# A nanobody against a DUF1273 protein, one swap at a time

The surface covered by this nanobody consisted of the target's N-terminal stretch, the end of a helix with the loop that followed it, and neighbouring strands and loops. The target was a DUF1273 domain-containing protein from Eubacteriales.

Target sequence: MDTRKFTCCFTGHRPQAFPWGYNEEDPRCVNLKHRLKGEILCAIHDHDIHYFLSGMAQGVDTWAAEMVLELQRDYSISLECVLPCRDQASHWPYESRRRYRSILQRCNQVTLLQSQYSQDCFQRRNQYMIDHSRLVIAVWNGTPSGTGNTVRYAKAMGKLVYTLTP

Starting nanobody: QVQLVETGGGLVQPGGSLRLSCAASGFTFSKRGMGWARQVPGKGLEWVSYIGSRGSTEYQDSVKGRFTISRDNAKSTVYLQMNSLKPEDTAVYYCATLNPGGTFNPSGFSWGQGTQVTVSS

A model of the two together, with the target as the first chain:
């Protein structure tokens, strides 16, 4: 039985790729978050998604993870955090590290793909999530980027990709 | 508090049909995915079919075209229609529901007690 039919993953930009940076109170960020939550709801309602994967990078990955956890009040859904290495967040500001740990404590499954950082660990994490999903929600401005590479991989692997433009 | 009660098992000849039912209680049925798994004596548990809360279905390759999973949210019941039964379909059939926060492994589900299906001349 192929459980990927009921699984969605996320890919998207880190905060520095947005004109508002880390200022999540910016109306443009608030608007993007509303649209992202709308896509998660469509995944649940229109695609029968029960299981969500986040790579837990800052920005889109973190926002999506928090939205899935919030939506658990109303839907029987699960969050898996797929970590590229133990050190992903170790150089982040204190509040960002605390937010990261809080999500990991609340999620339903943590998958650590490897202990040590390597040049390809983020690519491996992204491919792992695509390989274990049917549906991908992408937040991508259309420019060459790690997000763009992940979207191309997802399409090549026959996944359904829904793209939000910031 | 989750309760799943399977019925409809029995003895049937090869080529015959059976319809399994699973009455569910103790949770919001319409919000949960439901499934059927089977255990052949001396072998591990294997998934047979799954139906999402919105009605999407998935089947093991060996039963595609012969088995149909369906749900009736008004009756809190999931069904497995089994047609063109073969001796290798002989097993204990278990109803299951994906728990809130569960993964797609057996520990992520709540299970019924099972019903025996025997396909034999």
């Amino acid at each position: 039985m192929d459980t990927r039919k009921f699984t969605c993953c996320f890919t998207g930009h880190r905060p520095q790729a947005f004109p508002w940076g880390y200022n999540e109170e910016d109306p443009r960020c608030v608007n993007l978050k509303h649209r992202l939550k709308g896509e998660i709801l469509c995944a649940i309602h229109d695609h029968d998604i029960h299981y969500f994967l986040s790579g837990m990078a800052q920005g889109v990955d973190t926002w999506a993870a928090e939205m899935v956890l919030e939506l658990q009040r109303d839907y029987s859904i699960s969050l898996e955090c797929v970590l590229p290495c133990r050190d992903q967040a170790s150089h982040w500001p204190y509040e960002s590290r605390r937010r990261y740990r809080s999500i990991l404590q609340r999620c339903n499954q943590v998958t650590l793909l490897q202990s040590q950082y390597s040049q390809d660990c983020f690519q491996r994490r992204n491919q792992y999530m695509i390989d274990h999903s049917r549906l991908v929600i992408a937040v991508w401005n259309g420019t060459p980027s790690g997000t763009g590479n992940t979207v191309r991989y997802a399409k090549a692997m026959g996944k359904l990709v829904y793209t939000l433009t910031p | 508090q989750v309760q799943l009660v399977e019925t409809g098992g029995g003895l049937v000849q090869p080529g015959g049909s059976l319809r399994l039912s699973c009455a569910a209680s103790g949770f919001t049925f319409s919000k949960r995915g439901m499934g059927w798994a089977r255990q052949v004596p001396g072998k591990g548990l294997e998934w047979v079919s799954y139906i999402g809360s919105r009605g999407s279905t998935e089947y093991q390759d060996s039963v595609k075209g012969r088995f149909t999973i369906s749900r009736d949210n008004a009756k809190s019941t999931v069904y497995l229609q089994m047609n063109s039964l073969k001796p290798e379909d002989t097993a204990v059939y278990y109803c299951a529901t994906l728990n809130p926060g569960g993964t797609f492994n057996p520990s992520g589900f709540s299970w019924g007690q099972g019903t025996q299906v025997t396909v034999s001349s």

All structures were models, and every effect on binding was predicted from them rather than measured. Numbering ran sequentially along each chain, without an antibody numbering scheme.

At the outset, the binder's CDR2 loop hydrogen-bonded repeatedly to target Asp48 and lay against Met1 and Phe6. Its CDR3 loop reached target Tyr51, Ser78, Asn108 and Gln109. Each step tested a swap on the template, meaning the best design up to that point.

## Step 1: R54N

The predicted effect of R54N on binding was strongly negative. Binder Arg54, in CDR2, had rested against target His45 and Asp48, hydrogen-bonding to His45 through its side chain and to Asp48 through a backbone contact. With Asn, no reliable complex emerged. The short, polar side chain may have offered too little nonpolar surface to cover this helix end.

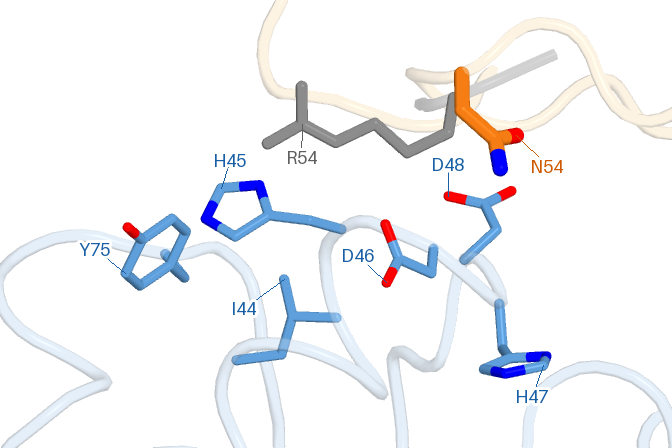
R54N near target His45, Asp46 and Asp48, with the old side chain gray, the new one orange and target residues blue. In every panel, a dashed line is a polar contact in that particular model; a bond that most other predictions lack is treated as absent in the text.

## Step 2: Y50W

Y50W yielded a binder predicted to grip far less firmly than the template. Trp lay against target Met1 and Phe6, as Tyr50 of CDR2 had. Nearby, however, binder Ser56 lost touch with target Phe6, and binder Glu58 with target Asp2. The larger ring may have displaced its neighbours.

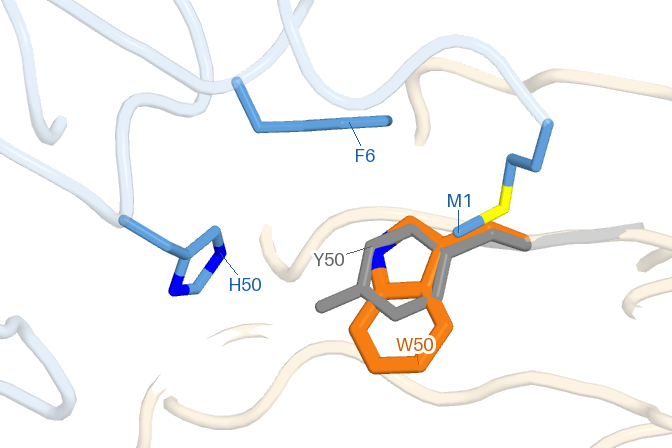
Y50W beside target Met1, Phe6 and His50.

## Step 3: S53T

Judged against the template, the S53T variant's modelled hold was about the same. Thr preserved the hydrogen bonds from this CDR2 position to target Asp48, consistent with its retained hydroxyl. A backbone hydrogen bond with target His50 disappeared, while binder Tyr50 came to rest against that histidine. The swap was not kept.

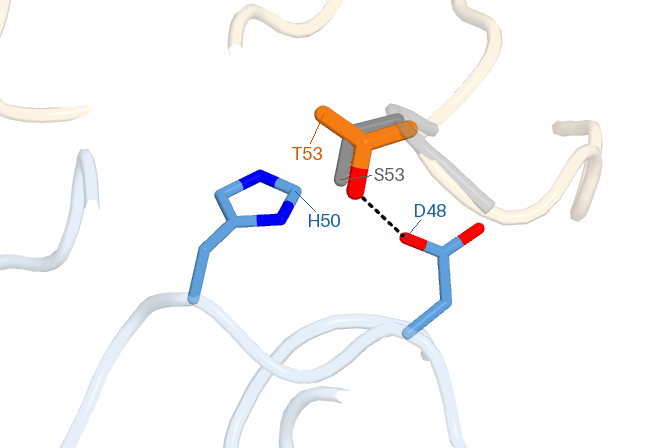
S53T beside target Asp48 and His50.

## Step 4: F104Y

F104Y had a large negative effect on predicted binding. Binder Phe104, in CDR3, had touched target Thr3 and Phe6, whereas Tyr touched Thr3 and Tyr51. CDR2 also lost backbone hydrogen bonds with target Asp48 and His50. The added hydroxyl may have been hard to accommodate, disturbing the fit of both loops.

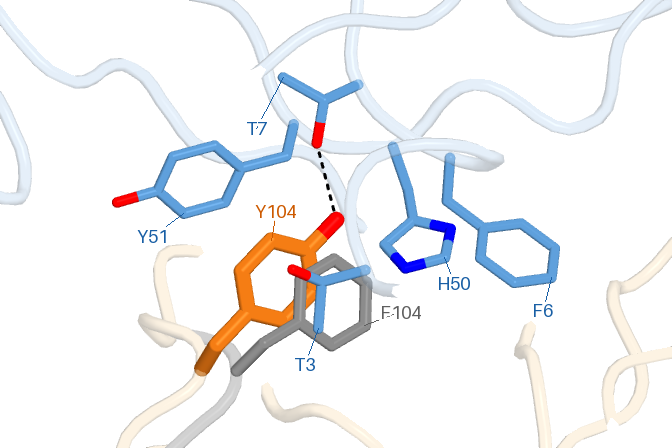
F104Y among target Thr3, Phe6 and Tyr51.

## Step 5: Y50P

Y50P gave a binder expected to grip much less firmly. No dependable pose was found once the ring covering target Met1 and Phe6 was gone. Proline also lacks a backbone NH and may have distorted the base of CDR2.

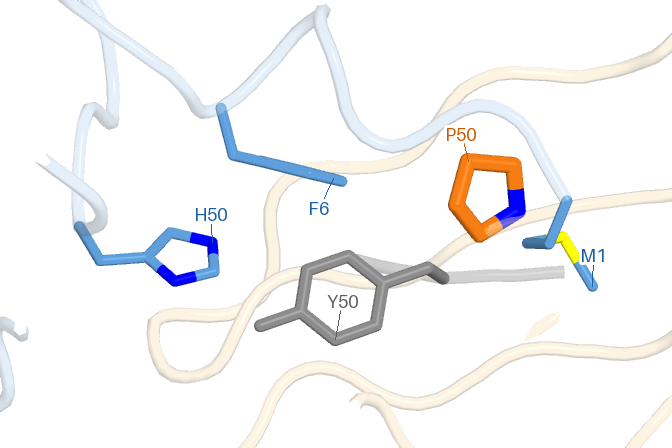
Y50P near target Met1, Phe6 and His50.

## Step 6: F104S

The F104S variant's predicted hold was far looser than the template's, and its placement on the target was uncertain. Ser presumably could not replace the broad nonpolar face that binder Phe104 had presented to target Thr3 and Phe6.

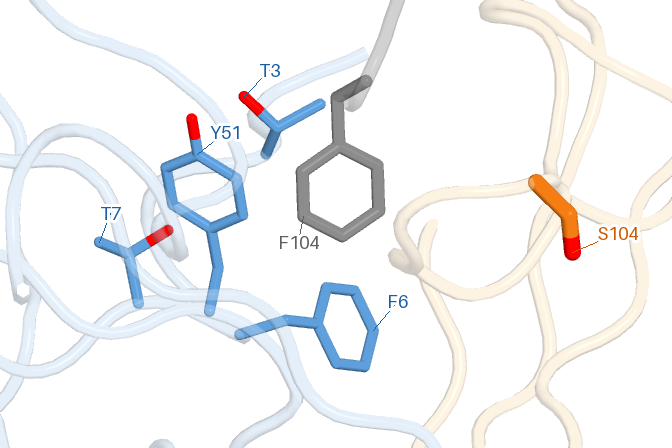
F104S laid onto the earlier design's pose, near target Thr3, Phe6 and Tyr51.

## Step 7: G102L

The computed effect of G102L was sharply negative. Binder Gly102, in CDR3, had formed a backbone hydrogen bond with target Ser78, and the Leu variant had no convincing pose. Glycine permits close approach and unusual backbone angles, either of which this loop may have needed.

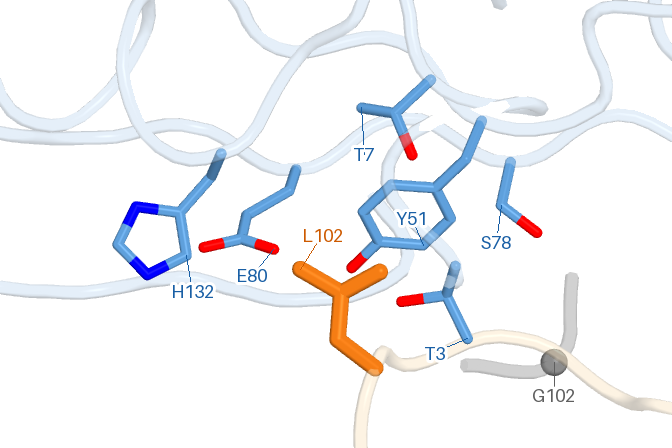
G102L laid onto the earlier design's pose, near target Thr7, Tyr51 and Ser78.

## Step 8: G55Y

G55Y yielded a binder predicted to grip about as firmly as the template. This CDR2 position kept its backbone hydrogen bond with target Asp48, and the ring found no partner. Target His50 gained contacts with binder Tyr50 and Leu98 but lost its bond with Ser53. The template stayed unchanged.

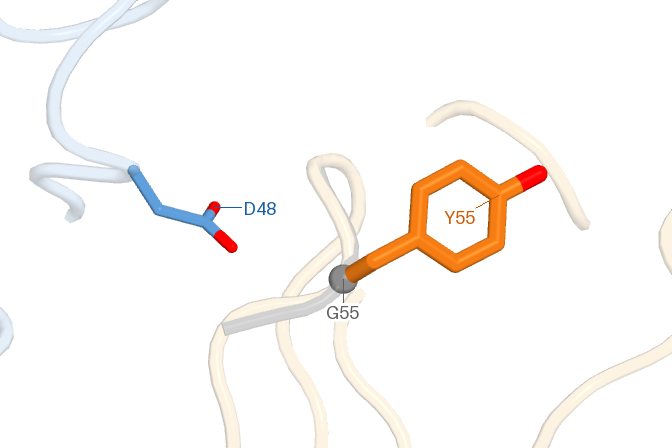
G55Y beside target Asp48.

## Step 9: R54I

Against the template, the R54I variant's modelled hold was firmer. Ile gave up Arg's contacts with target His45, settled against Asp46 and Asp48, and kept the backbone hydrogen bond with Asp48. Elsewhere, binder Tyr50 hydrogen-bonded to target His50, binder Leu98 touched the same residue, and the backbones of binder Gly101 and target Ile77 formed a hydrogen bond.

A positive charge was thus dispensable, even beside acidic residues. Given the result with Asn, nonpolar bulk seemed to be what suited this position. R54I was carried forward in the new template.

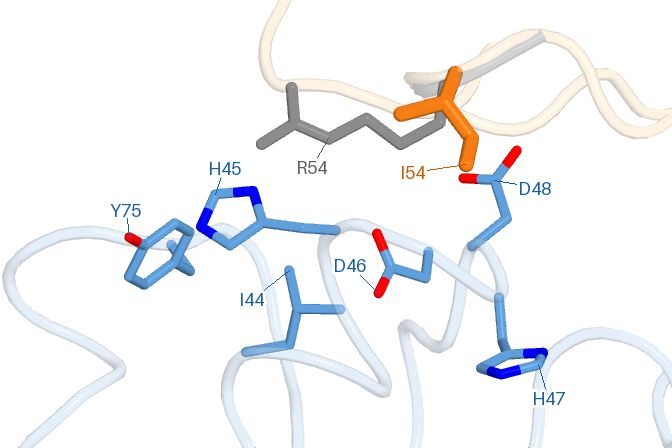
R54I near target His45, Asp46 and Asp48.

## Step 10: G102L

On the Ile54 template, the predicted effect of G102L was strongly negative. This time the backbone hydrogen bond with target Ser78 survived, but Leu added no contact. Binder Glu58 parted from target Phe6, and binder Leu98 from target His50, suggesting that the side chain unsettled the wider interface.

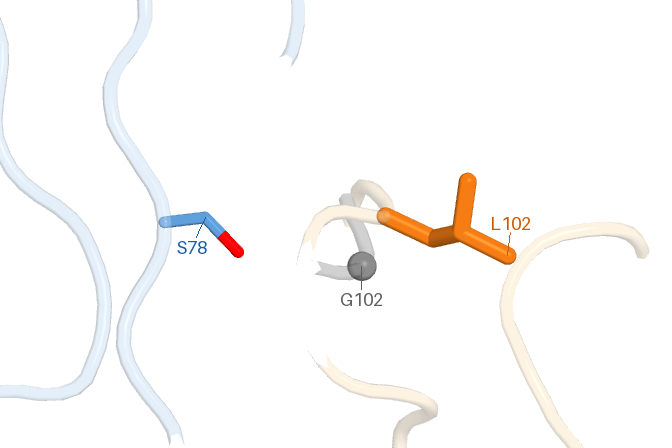
G102L beside target Ser78.

## Step 11: G102Q

G102Q produced a binder expected to grip far less firmly. The bond with target Ser78 remained, and binder Glu58 made a salt bridge with target Lys5, but CDR2 lost contacts with target Asp2, Phe6 and His50. Since polar Gln and nonpolar Leu both fared poorly, the likely difficulty was size or the loss of glycine's flexibility.

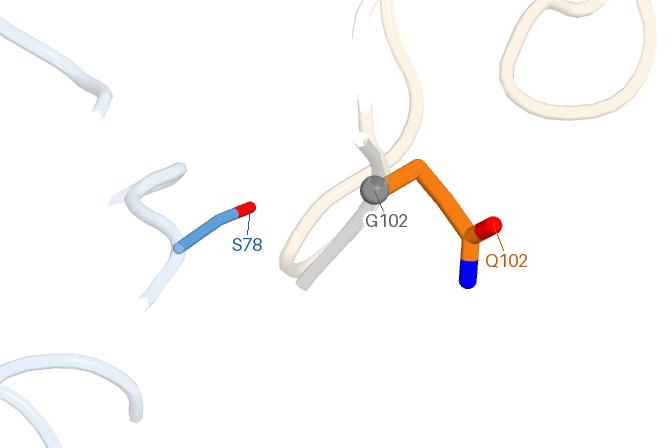
G102Q beside target Ser78.

## Step 12: G52D

The G52D variant's computed hold was much looser than the template's, with no trustworthy pose. Binder Gly52, in CDR2, had only grazed target Phe6, Asp48 and His50. Asp probably crowded that space and brought a negative charge close to Asp48.

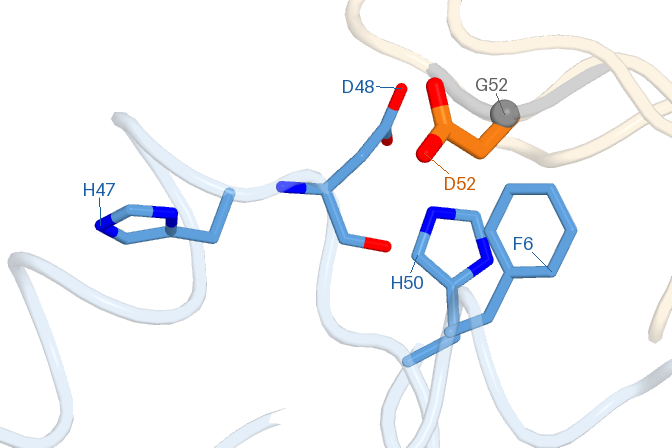
G52D laid onto the earlier design's pose, near target Phe6, Asp48 and His50.

## Step 13: G55F

The effect of G55F on predicted binding was negative. Like Tyr before it, Phe kept the backbone bond with target Asp48 and made no ring contact. Binder Glu58 engaged target Lys5, but binder Tyr50 and Ser53 lost hydrogen bonds with target His50. Because the two rings were tested on different templates, their outcomes could not be attributed to the hydroxyl alone.

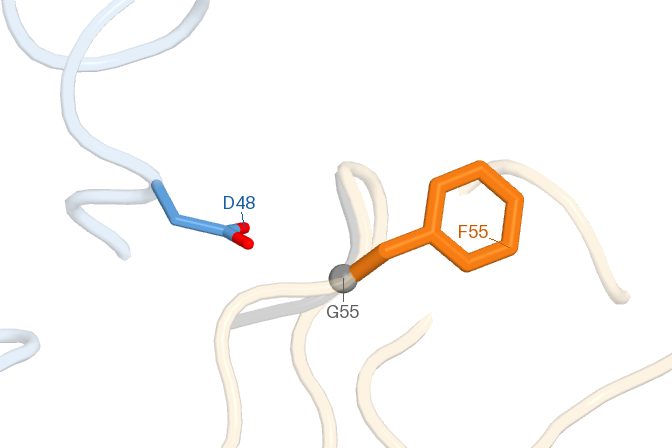
G55F beside target Asp48.

## Step 14: P100E

P100E gave a binder predicted to grip less firmly. Binder Pro100, in CDR3, had brushed target Ser76 and Ile77, while Glu brushed only Ser76. The backbone bond between binder Gly101 and target Ile77 vanished, so proline's rigidity may have helped to position its neighbour.

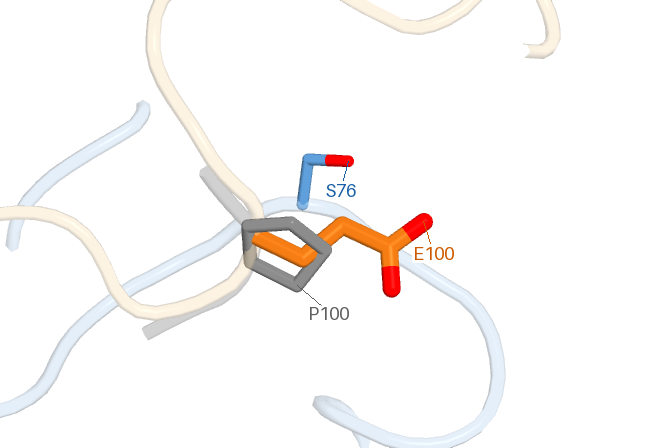
P100E beside target Ser76.

## Step 15: G33L

Compared with the template, the G33L variant's predicted hold was far firmer. Binder Gly33, in CDR1, had scarcely reached target His50, whereas Leu lay against both His50 and Phe6, apparently filling a gap beside their rings.

The neighbouring contacts rearranged. Binder Ser56 and Glu58 left target Phe6 for Lys5, where Glu58 formed a salt bridge. Binder Tyr50 gave up its hydrogen bond with target His50 and touched Thr3. The swap was kept.

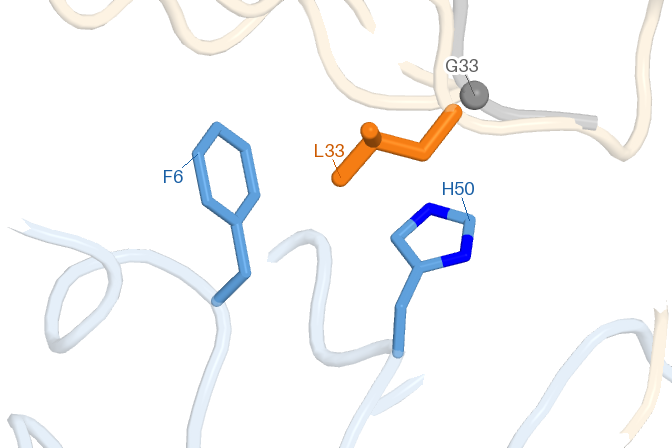
G33L beside target Phe6 and His50.

## The final design: G33L+R54I

The best design overall combined G33L+R54I. It was predicted to bind far better than the starting nanobody, and its interface was modelled with confidence.

Final nanobody: QVQLVETGGGLVQPGGSLRLSCAASGFTFSKRLMGWARQVPGKGLEWVSYIGSIGSTEYQDSVKGRFTISRDNAKSTVYLQMNSLKPEDTAVYYCATLNPGGTFNPSGFSWGQGTQVTVSS

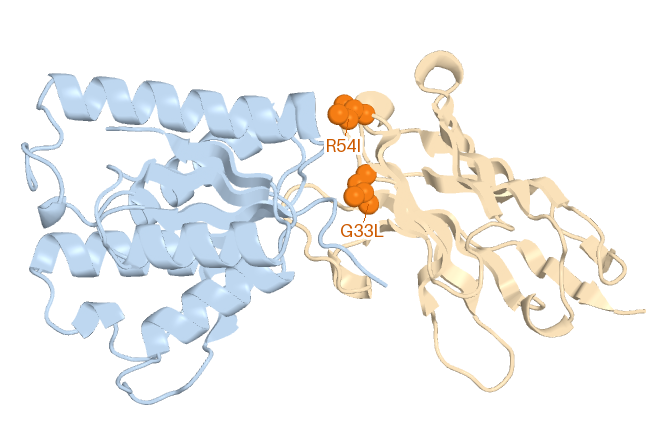
The whole final complex, with the target pale blue, the binder pale orange and the side chains that differ from the start shown as orange spheres.

## What the target wanted from a binder

The predictions favored nonpolar side chains at two binder sites: Leu33 against target Phe6 and His50, and Ile54 along target Asp46, His47 and Asp48. They also favored keeping binder Tyr50 over target Met1, Thr3 and Phe6, and binder Phe104 against target Thr3 and Tyr51. Even closely related aromatic replacements were costly at those positions.

Polar recognition centred on target Asp48, which was held by the backbone of binder residues 53 to 56 and by the hydroxyls of Ser53 and Ser56. Thr was tolerated at 53. Binder Glu58 paired with target Lys5, though it also lay near the like-charged Asp2. In CDR3, the predictions favored Pro100 and Gly102, flanking Gly101, in a segment that made backbone hydrogen bonds with target Ile77, Ser78 and Asn108.

The swaps to avoid were Asp at 52, Asn at 54, Pro at 50, Glu at 100, Ser at 104 and bulky residues at 102, while rings at 55 offered no gain. Replacing a glycine improved predicted binding only where the new side chain found a complementary surface to rest on.